Edits to an antibody Fv against a GIY-YIG nuclease family protein from Photobacterium leiognathi

Target sequence: MSYSTNYKNATFVYISYSKQSNLFKVGITKNTSRRIDSINQAKLGMVSDWVYIGFVKLGAGASGQTETMLLKSLRQFKYCANYGNKKATYSNEVLRCTLSTIMTDCCRYMSSEDYILLRDAVNFRLEFILKDYNLTYSLPSWFSR

Starting Fv, numbered sequentially along each chain: VH: EVQLVESGGGLVQPGGSLRLSCAASGFNVSETFNSWVRQAPGKGLEWVATIRGSRGRTYYLDSVKGRFTISRDSSKNTLYLQMNSLRAEDTAVYYCAPLTPYSPNYWGQGTLVTVSS VL: DIQMTQSPSSLSASVGDRVTITCKASQNIFDYVAWYQQKPGKAPKTLIYLAKYLKTGVPSRFSGSGSGTDFTLTISSLQPEDFATYFCLQLDSSPYTFGQGTKVEIK

Predicted complex (target, then binder):
Amino acid sequence: MSYSTNYKNATFVYISYSKQSNLFKVGITKNTSRRIDSINQAKLGMVSDWVYIGFVKLGAGASGQTETMLLKSLRQFKYCANYGNKKATYSNEVLRCTLSTIMTDCCRYMSSEDYILLRDAVNFRLEFILKDYNLTYSLPSWFSR
Amino acid sequence: EVQLVESGGGLVQPGGSLRLSCAASGFNVSETFNSWVRQAPGKGLEWVATIRGSRGRTYYLDSVKGRFTISRDSSKNTLYLQMNSLRAEDTAVYYCAPLTPYSPNYWGQGTLVTVSS
Amino acid sequence: DIQMTQSPSSLSASVGDRVTITCKASQNIFDYVAWYQQKPGKAPKTLIYLAKYLKTGVPSRFSGSGSGTDFTLTISSLQPEDFATYFCLQLDSSPYTFGQGTKVEIK
């Protein structure tokens, strides 16, 4: 019973990134604007340049089990970062891995519907919003559907 | 380049059946959301059905649930709409479109379905 | 179900005029709105997606704005080829729902 019963309340899965530190954070939130602002105000990893790579509202097939399994799989890449603001209450766990690794695990553990939405959100942001970040990713060929 | 070609429309009596096809190229139908949208003569646009993702979950307008079935054939890259128990109010031009919120969609030219005695 | 209330239902304007069309959603749909143009006897044409981004090839006189519940399509300087009906569409949740359309007539 470690999962939240409140996923019906517009819960988002997000991928965030700091170009300055070259680290990622994957998580859930009920308020995307507040979450990224809080991470930056608290200076997770001693930086304040965190941006979203993508976020999507979890659909009818989404669950805390899916998010929990995704984060459990990514735990092997966990890196504990310091906050610049020690009053922060958010996890200081970030990921030292590639976007390809994150997207591969998203494809593996998310529902097909939610993954398609996340993939589209990520591709849109990389192309139009984060063009100067020069981030790319690929899935292994064995993930071809 | 993306192309969508609908076919299978025609004249049918109330209670009859038709199967619409949408041949797609320039994208893989199993890797996106695919929808049927209809427009009655002189009226606005109405979403009818969607099939989503590689698992193929389906969603329907309430008035067509139980009568219409959306499906696809990934080997032919083709979307289908099986329409049963047709009613006069189902008369419309039917379009296929890969509707998602994060990218521009493309529309076929439509196929006309007329349900009349 | 999410209702999309589009206004006005029709308007007449002169070439060069600024035209504004609005859609109001019955609940928060974030920025999951697309705008379409449809000319008589033709399929719809995508103008704008994600509330504000122009599809490639759409003239820059078209723009979209808004988030949450209130959305606007603007044509900054109306041209004769802009005679058409315009629709908004919410793509937040099924059933996807269109506004009822706005017919733009050129004087």
């Amino acid at each position: 019973m470690s999962y939240s019963t409140n996923y019906k309340n517009a819960t988002f899965v997000y991928i965030s990134y700091s170009k300055q530190s070259n680290l990622f954070k994957v998580g859930i939130t009920k308020n995307t604007s507040r979450r990224i602002d809080s991470i930056n105000q608290a200076k997770l990893g001693m930086v304040s340049d965190w941006v979203y790579i993508g976020f999507v509202k979890l659909g009818a097939g989404a669950s805390g089990q899916t998010e929990t399994m995704l984060l459990k799989s990514l735990r092997q890449f966990k890196y504990c970062a310091n906050y610049g603001n020690k009053k922060a209450t958010y996890s200081n766990e970030v990921l030292r891995c590639t976007l390809s690794t994150i997207m591969t695990d998203c494809c593996r553990y998310m529902s097909s519907e939610d993954y398609i939405l996340l993939r589209d959100a990520v591709n849109f942001r990389l192309e139009f919003i984060l063009k100067d970040y020069n981030l790319t990713y690929s899935l292994p060929s064995w993930f071809s559907r | 380049e993306v192309q969508l070609v609908e076919s299978g429309g025609g004249l049918v009596q109330p209670g009859g059946s038709l199967r619409l096809s949408c041949a797609a190229s320039g994208f893989n139908v199993s890797e996106t959301f695919n929808s049927w949208v209809r427009q009655a003569p002189g009226k606005g646009l109405e979403w009818v059905a969607t099939i989503r993702g590689s698992r193929g979950r389906t969603y329907y307008l309430d008035s067509v649930k139980g009568r219409f079935t959306i499906s696809r054939d990934s080997s032919k890259n083709t979307l289908y709409l099986q329409m049963n128990s047709l009613r006069a109010e189902d008369t419309a031009v039917y379009y296929c479109a890969p509707l998602t919120p994060y990218s521009p969609n493309y529309w076929g030219q439509g196929t006309l379905v007329t349900v009349s005695s | 179900d999410i209702q999309m209330t589009q206004s006005p239902s029709s308007l007449s304007a002169s070439v060069g005029d600024r035209v504004t069309i609005t859609c109001k959603a019955s609940q928060n749909i974030f920025d999951y709105v697309a705008w379409y143009q449809q000319k008589p006897g033709k399929a719809p044409k995508t103008l704008i997606y994600l509330a504000k981004y122009l599809k490639t090839g759409v003239p820059s006189r078209f723009s979209g704005s808004g988030s949450g519940t209130d959305f606007t399509l603007t044509i900054s300087s109306l041209q004769p080829e802009d005679f058409a009906t315009y629709f908004c569409l919410q793509l937040d949740s099924s059933p996807y729902t269109f506004g009822q359309g706005t017919k733009v007539e050129i004087k």

All structures and binding effects described here come from computation, not experiment.

The first variant changes VH glycine 53 to leucine and VL tyrosine 32 to arginine, and is expected to bind much more weakly than the starting design, which remains the baseline. Gly53 originally grazes target Ser112 and Ile116, and Tyr32 grazes target Lys57. The variant cannot be placed reliably, but leucine may crowd the target and arginine may repel the lysine.

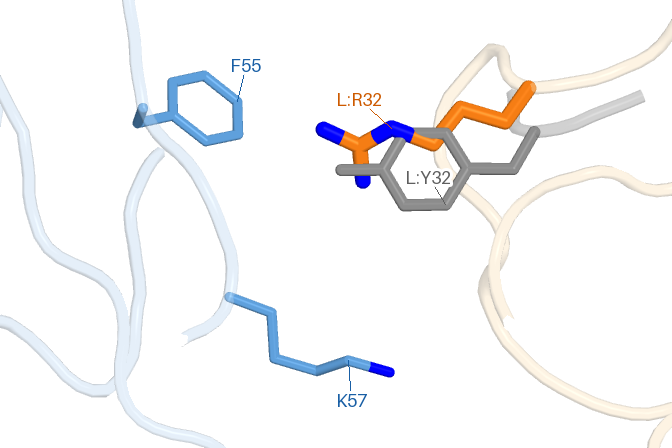
VL tyrosine 32 to arginine near target Phe55 and Lys57, with the old side chain gray, the new one orange and target residues blue. Dashes in these pictures mark polar contacts in a single prediction; the discussion ignores those that don't recur across predictions.

Changing VH proline 101 to tyrosine and VL tyrosine 49 to glycine is expected to reduce affinity. In the baseline, Pro101 rests against target Leu117 and Tyr49 against target Phe124. The new binding geometry is uncertain, though glycine leaves no side chain to cover Phe124.

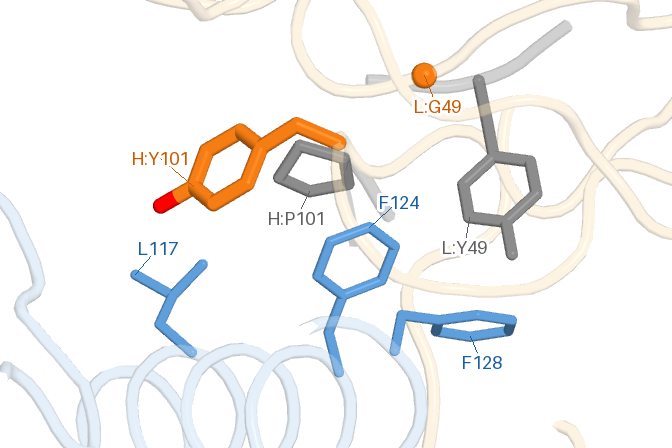
VH proline 101 to tyrosine and VL tyrosine 49 to glycine, with target Leu117, Phe124 and Phe128.

With VH threonine 100 to histidine and VH proline 101 to phenylalanine, a weaker binder is expected. Threonine only brushes target Asp120, whereas histidine hydrogen-bonds to it and reaches target Leu117, which phenylalanine also contacts. However, VH Tyr102 loses Leu117 and VH Arg57 loses its packing against target Glu113, suggesting that the added bulk displaces other contacts.

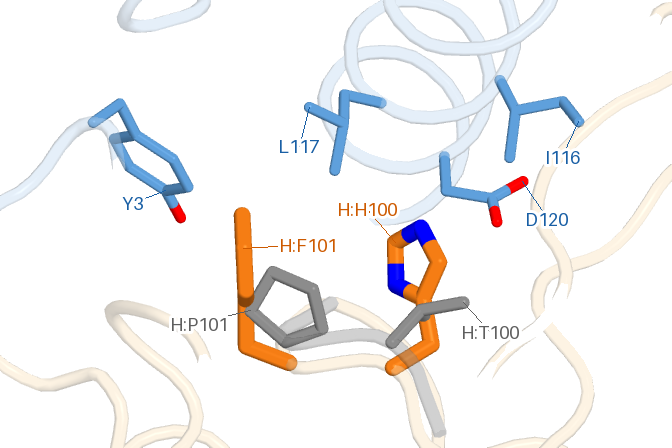
VH threonine 100 to histidine and proline 101 to phenylalanine, with target Ile116, Leu117 and Asp120.

VL phenylalanine 30 to glutamine, paired with VL aspartate 92 to serine, is expected to reduce affinity sharply. Baseline Phe30 lies against target Phe12 and Lys57, while Asp92 forms a salt bridge with that lysine. No dependable complex emerges, perhaps because Lys57 loses both its aromatic neighbor and its countercharge.

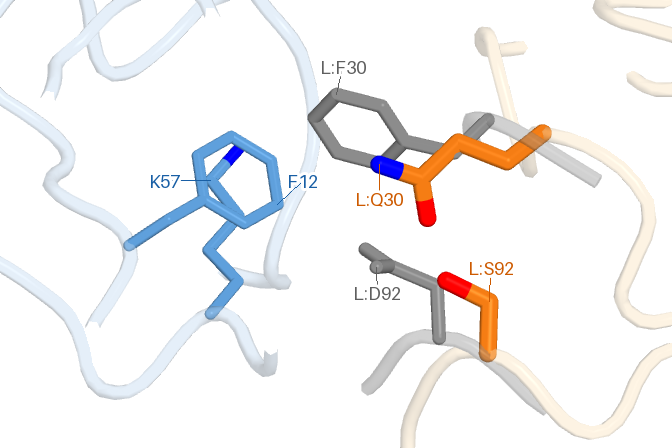
VL phenylalanine 30 to glutamine and aspartate 92 to serine, with target Phe12 and Lys57.

Changing the framework residue VL tyrosine 49 to isoleucine is expected to enhance affinity, and this variant becomes the baseline. Both side chains contact target Phe124, but the compact, nonpolar isoleucine may fit the ring better. Elsewhere, VL Phe30 gains target Tyr7 and VH Ser54 loses a hydrogen bond to target Ser112, so the contacts alone do not explain the gain.

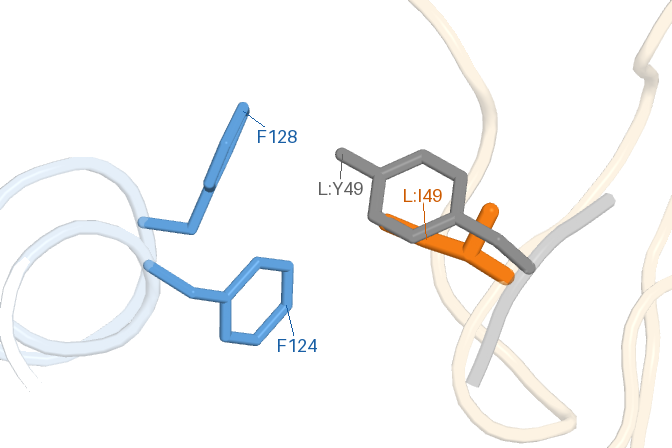
VL tyrosine 49 to isoleucine, with target Phe124 and Phe128.

The variant with VH arginine 52 to threonine and VH threonine 100 to methionine is expected to be a stronger binder, and both edits join Ile49 in the baseline. Thr52 replaces a salt bridge to target Glu113 with a hydrogen bond and also meets target Tyr3. Met100 turns a glancing contact with target Asp120 into close packing. Tyr3 additionally settles against VH Phe33 and hydrogen-bonds to VH Thr50, while VL Phe30 loses target Tyr7. The shorter residue at 52 may make room for the target's N-terminal loop, although neither edit is tested alone.

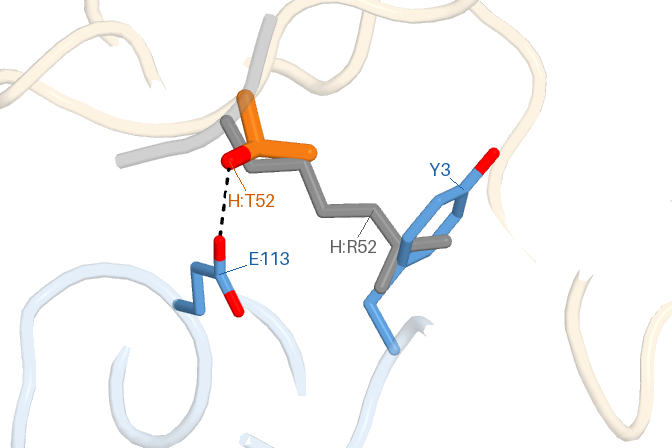
VH arginine 52 to threonine, with target Tyr3 and Glu113.

A much weaker binder is expected from VH tyrosine 59 to leucine with VL threonine 56 to leucine. Tyr59 contacts target Tyr3 and Ser4 and hydrogen-bonds to Glu113, while Thr56 skims target Phe128. Neither leucine keeps a stable contact, and hydrogen bonds to target Tyr3 (from VH Thr50) and Asn6 (from VL Gln27) disappear. New polar contacts, including a salt bridge from VH Arg57 to target Glu113, apparently cannot compensate.

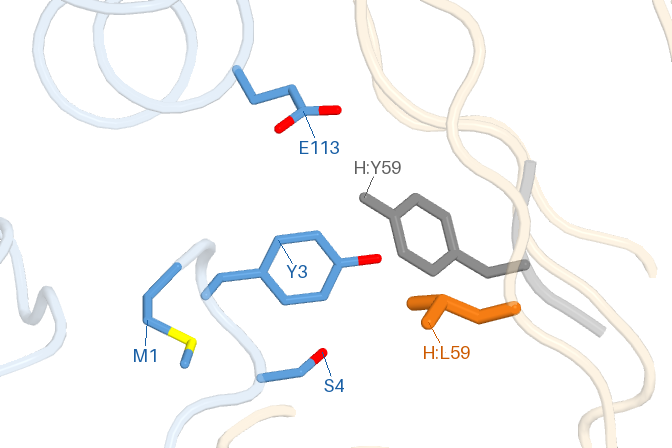
VH tyrosine 59 to leucine, with target Tyr3, Ser4 and Glu113.

Together, VH serine 54 to alanine and VL phenylalanine 30 to leucine are expected to reduce affinity greatly. Alanine lacks the hydroxyl that bonds to target Ser112, and leucine lacks the ring that meets target Phe12 and Lys57. Either loss could matter, as the variant's placement is unresolved.

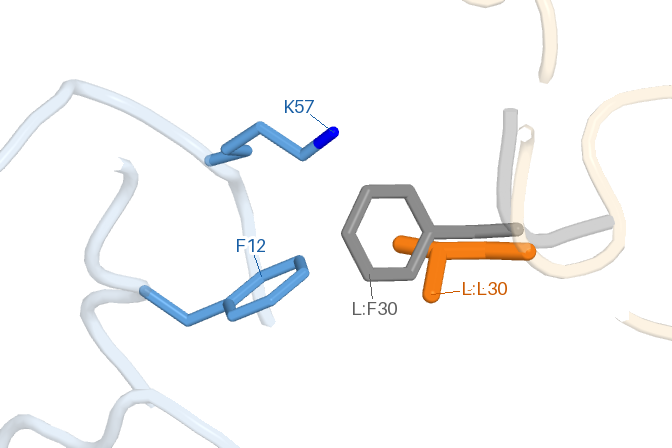
VL phenylalanine 30 to leucine, with target Phe12 and Lys57.

VH tyrosine 102 to phenylalanine is expected to leave affinity about the same, so the baseline keeps tyrosine. The hydrogen bond to the backbone of target Phe55 is lost, but the ring stays against target Asp120 and Ala121 and adds Val56 and Leu117. Nonpolar packing seems to offset the missing hydroxyl.

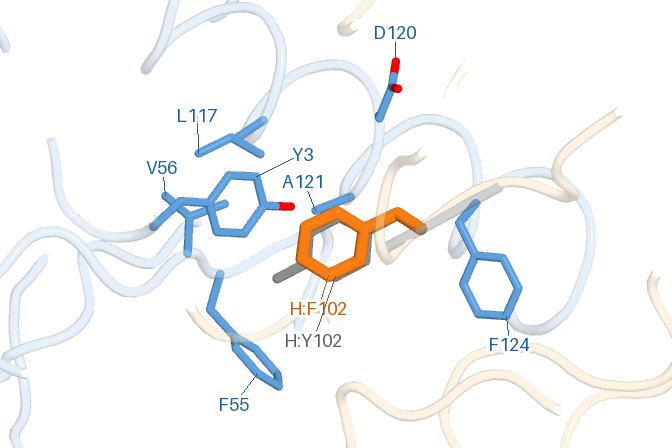
VH tyrosine 102 to phenylalanine, with target Phe55, Val56, Leu117, Asp120 and Ala121.

Changing VH tyrosine 102 to proline is expected to give a far weaker binder, with no trustworthy bound arrangement. Proline probably cannot span the space between target Phe55 and Ala121 as an aromatic ring does, and it may distort CDR-H3.

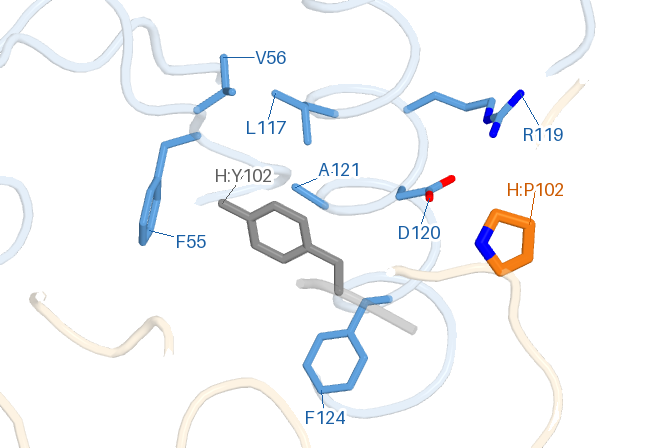
VH tyrosine 102 to proline, overlaid on the baseline pose, with target Phe55, Asp120 and Ala121.

For VH glycine 53 to tyrosine, a large drop in affinity is expected. Glycine lies just within reach of target Ser112 and Ile116, and the variant, like the earlier one carrying leucine here, cannot be positioned reliably. This CDR-H2 site may lack room for bulk or need glycine's backbone flexibility.

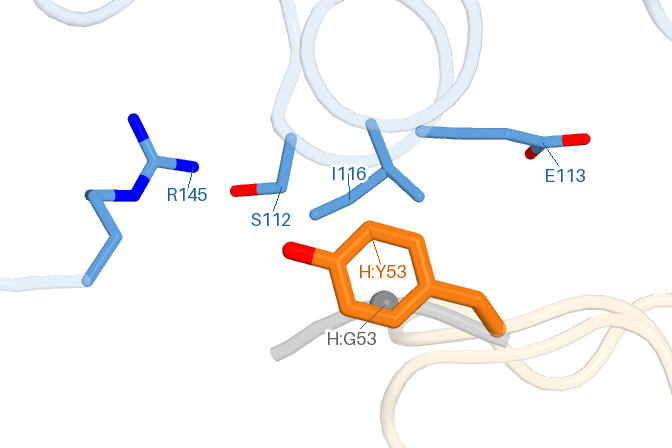
VH glycine 53 to tyrosine, with target Ser112, Glu113 and Ile116.

Combining VH tyrosine 102 to valine with VL tyrosine 53 to phenylalanine is expected to reduce affinity substantially. Valine retains target Asp120 and Ala121 but loses the bond to Phe55, without the extra packing that phenylalanine gains there. VL Phe53 keeps target Phe124 but loses Ile129. Hydrogen bonds to target Ser112 and Tyr3 also vanish, suggesting wider loosening.

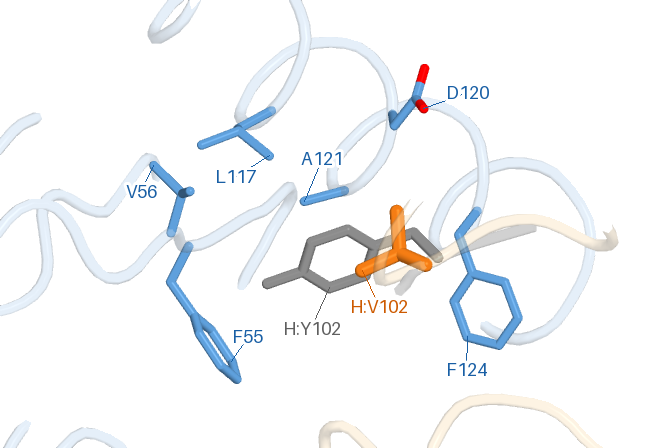
VH tyrosine 102 to valine, with target Phe55, Asp120 and Ala121.

With VL serine 94 to alanine, essentially unchanged affinity is expected, and the baseline stands. Both residues contact target Tyr3 and Ser4 and make a backbone-to-backbone hydrogen bond with Tyr3, so the hydroxyl appears dispensable. VL Tyr53 loses target Ile129 at no evident cost.

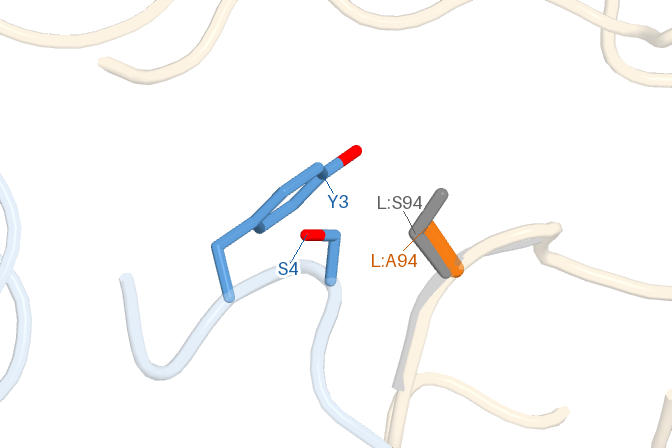
VL serine 94 to alanine, with target Tyr3 and Ser4.

The variant carrying VL phenylalanine 30 to glutamate and VL tyrosine 32 to phenylalanine is expected to be a weaker binder. Glutamate stays against target Phe12 but loses Lys57, forming no salt bridge despite the opposite charge. Phe32 gives up tyrosine's faint contacts with both residues. Poorer coverage of this strand surface may outweigh new polar contacts to target Glu113 and Asp120.

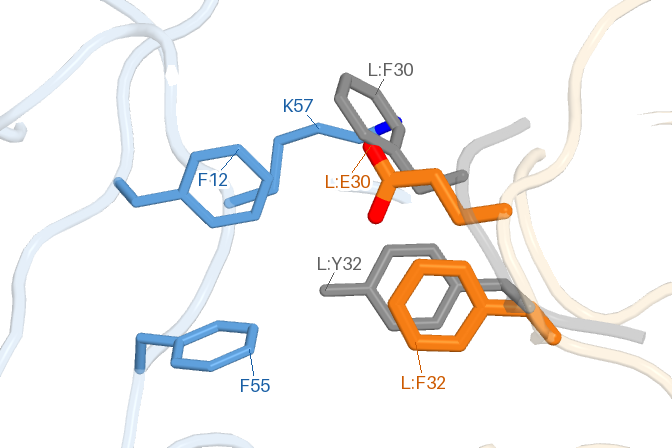
VL phenylalanine 30 to glutamate and tyrosine 32 to phenylalanine, with target Phe12, Phe55 and Lys57.

Changing VL tyrosine 53 to valine and VL tyrosine 96 to serine is expected to reduce affinity markedly. Valine keeps target Phe124 but not Ile129, and serine scarcely reaches target Tyr3, which Tyr96 lies against. Losing these rings probably costs more than added contacts to target Ala10, Glu113 and Asp120 return.

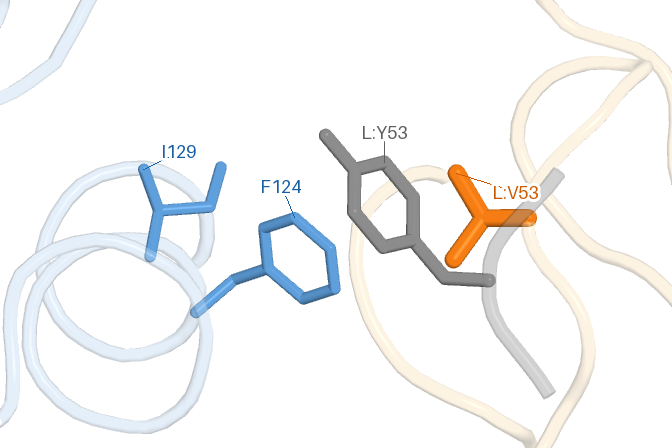
VL tyrosine 53 to valine, with target Phe124 and Ile129.

VH tyrosine 102 to arginine with VL serine 94 to threonine is expected to give a much weaker binder, and no reliable complex is obtained. Although target Asp120 is close, arginine may be ill suited to the largely nonpolar site that tyrosine fills. Threonine's branch could also disturb the backbone pairing with target Tyr3.

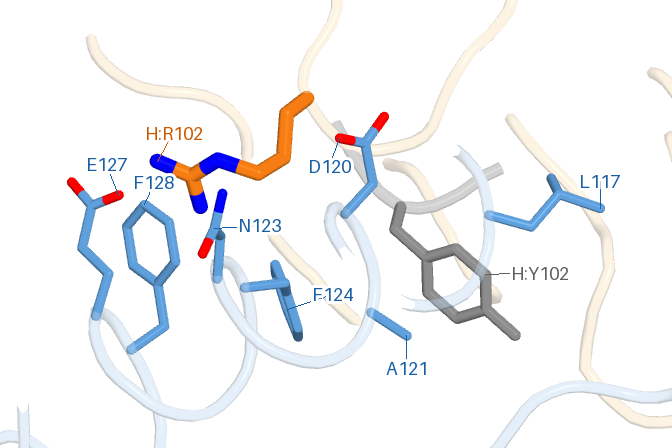
VH tyrosine 102 to arginine, overlaid on the baseline pose, with target Leu117, Asp120, Ala121 and Phe124.

The best design overall carries VL tyrosine 49 to isoleucine, VH arginine 52 to threonine and VH threonine 100 to methionine. It is expected to be a much stronger binder than the starting design, with moderate confidence in the modelled interface.

Final sequence: VH: EVQLVESGGGLVQPGGSLRLSCAASGFNVSETFNSWVRQAPGKGLEWVATITGSRGRTYYLDSVKGRFTISRDSSKNTLYLQMNSLRAEDTAVYYCAPLMPYSPNYWGQGTLVTVSS VL: DIQMTQSPSSLSASVGDRVTITCKASQNIFDYVAWYQQKPGKAPKTLIILAKYLKTGVPSRFSGSGSGTDFTLTISSLQPEDFATYFCLQLDSSPYTFGQGTKVEIK

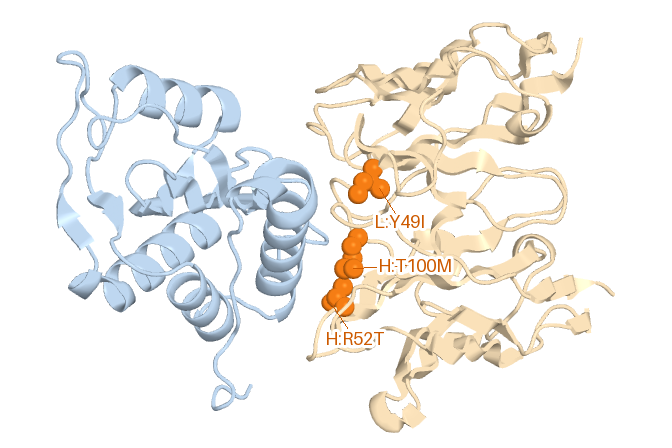
The final complex, with the target pale blue, the binder pale orange and the changed side chains as orange spheres.

Along the target's helical surface from Ser112 to Phe124, the predictions favor an aromatic ring at VH 102 and isoleucine at VL 49, flanked by VL Leu50 and Tyr53. Around target Tyr3 and Glu113, they favor the short, polar VH Thr52, in combination with Met100 against target Asp120. They also favor retaining the rings of VH Phe33, VH Tyr59 and VL Tyr96, and a small residue at VL 94 for backbone pairing. Target Phe12 and Lys57 appear best served by VL Phe30 and the acidic Asp92, and target Ser112 by VH Ser54.

The clearest things to avoid are bulk at VH 53 and loss of the ring at VH 102. Large rings at VH 101 and glycine at VL 49 also look unfavorable, though this evidence, like much of the rest, comes from paired edits. New salt bridges or hydrogen bonds are not predicted to rescue variants that give up established packing.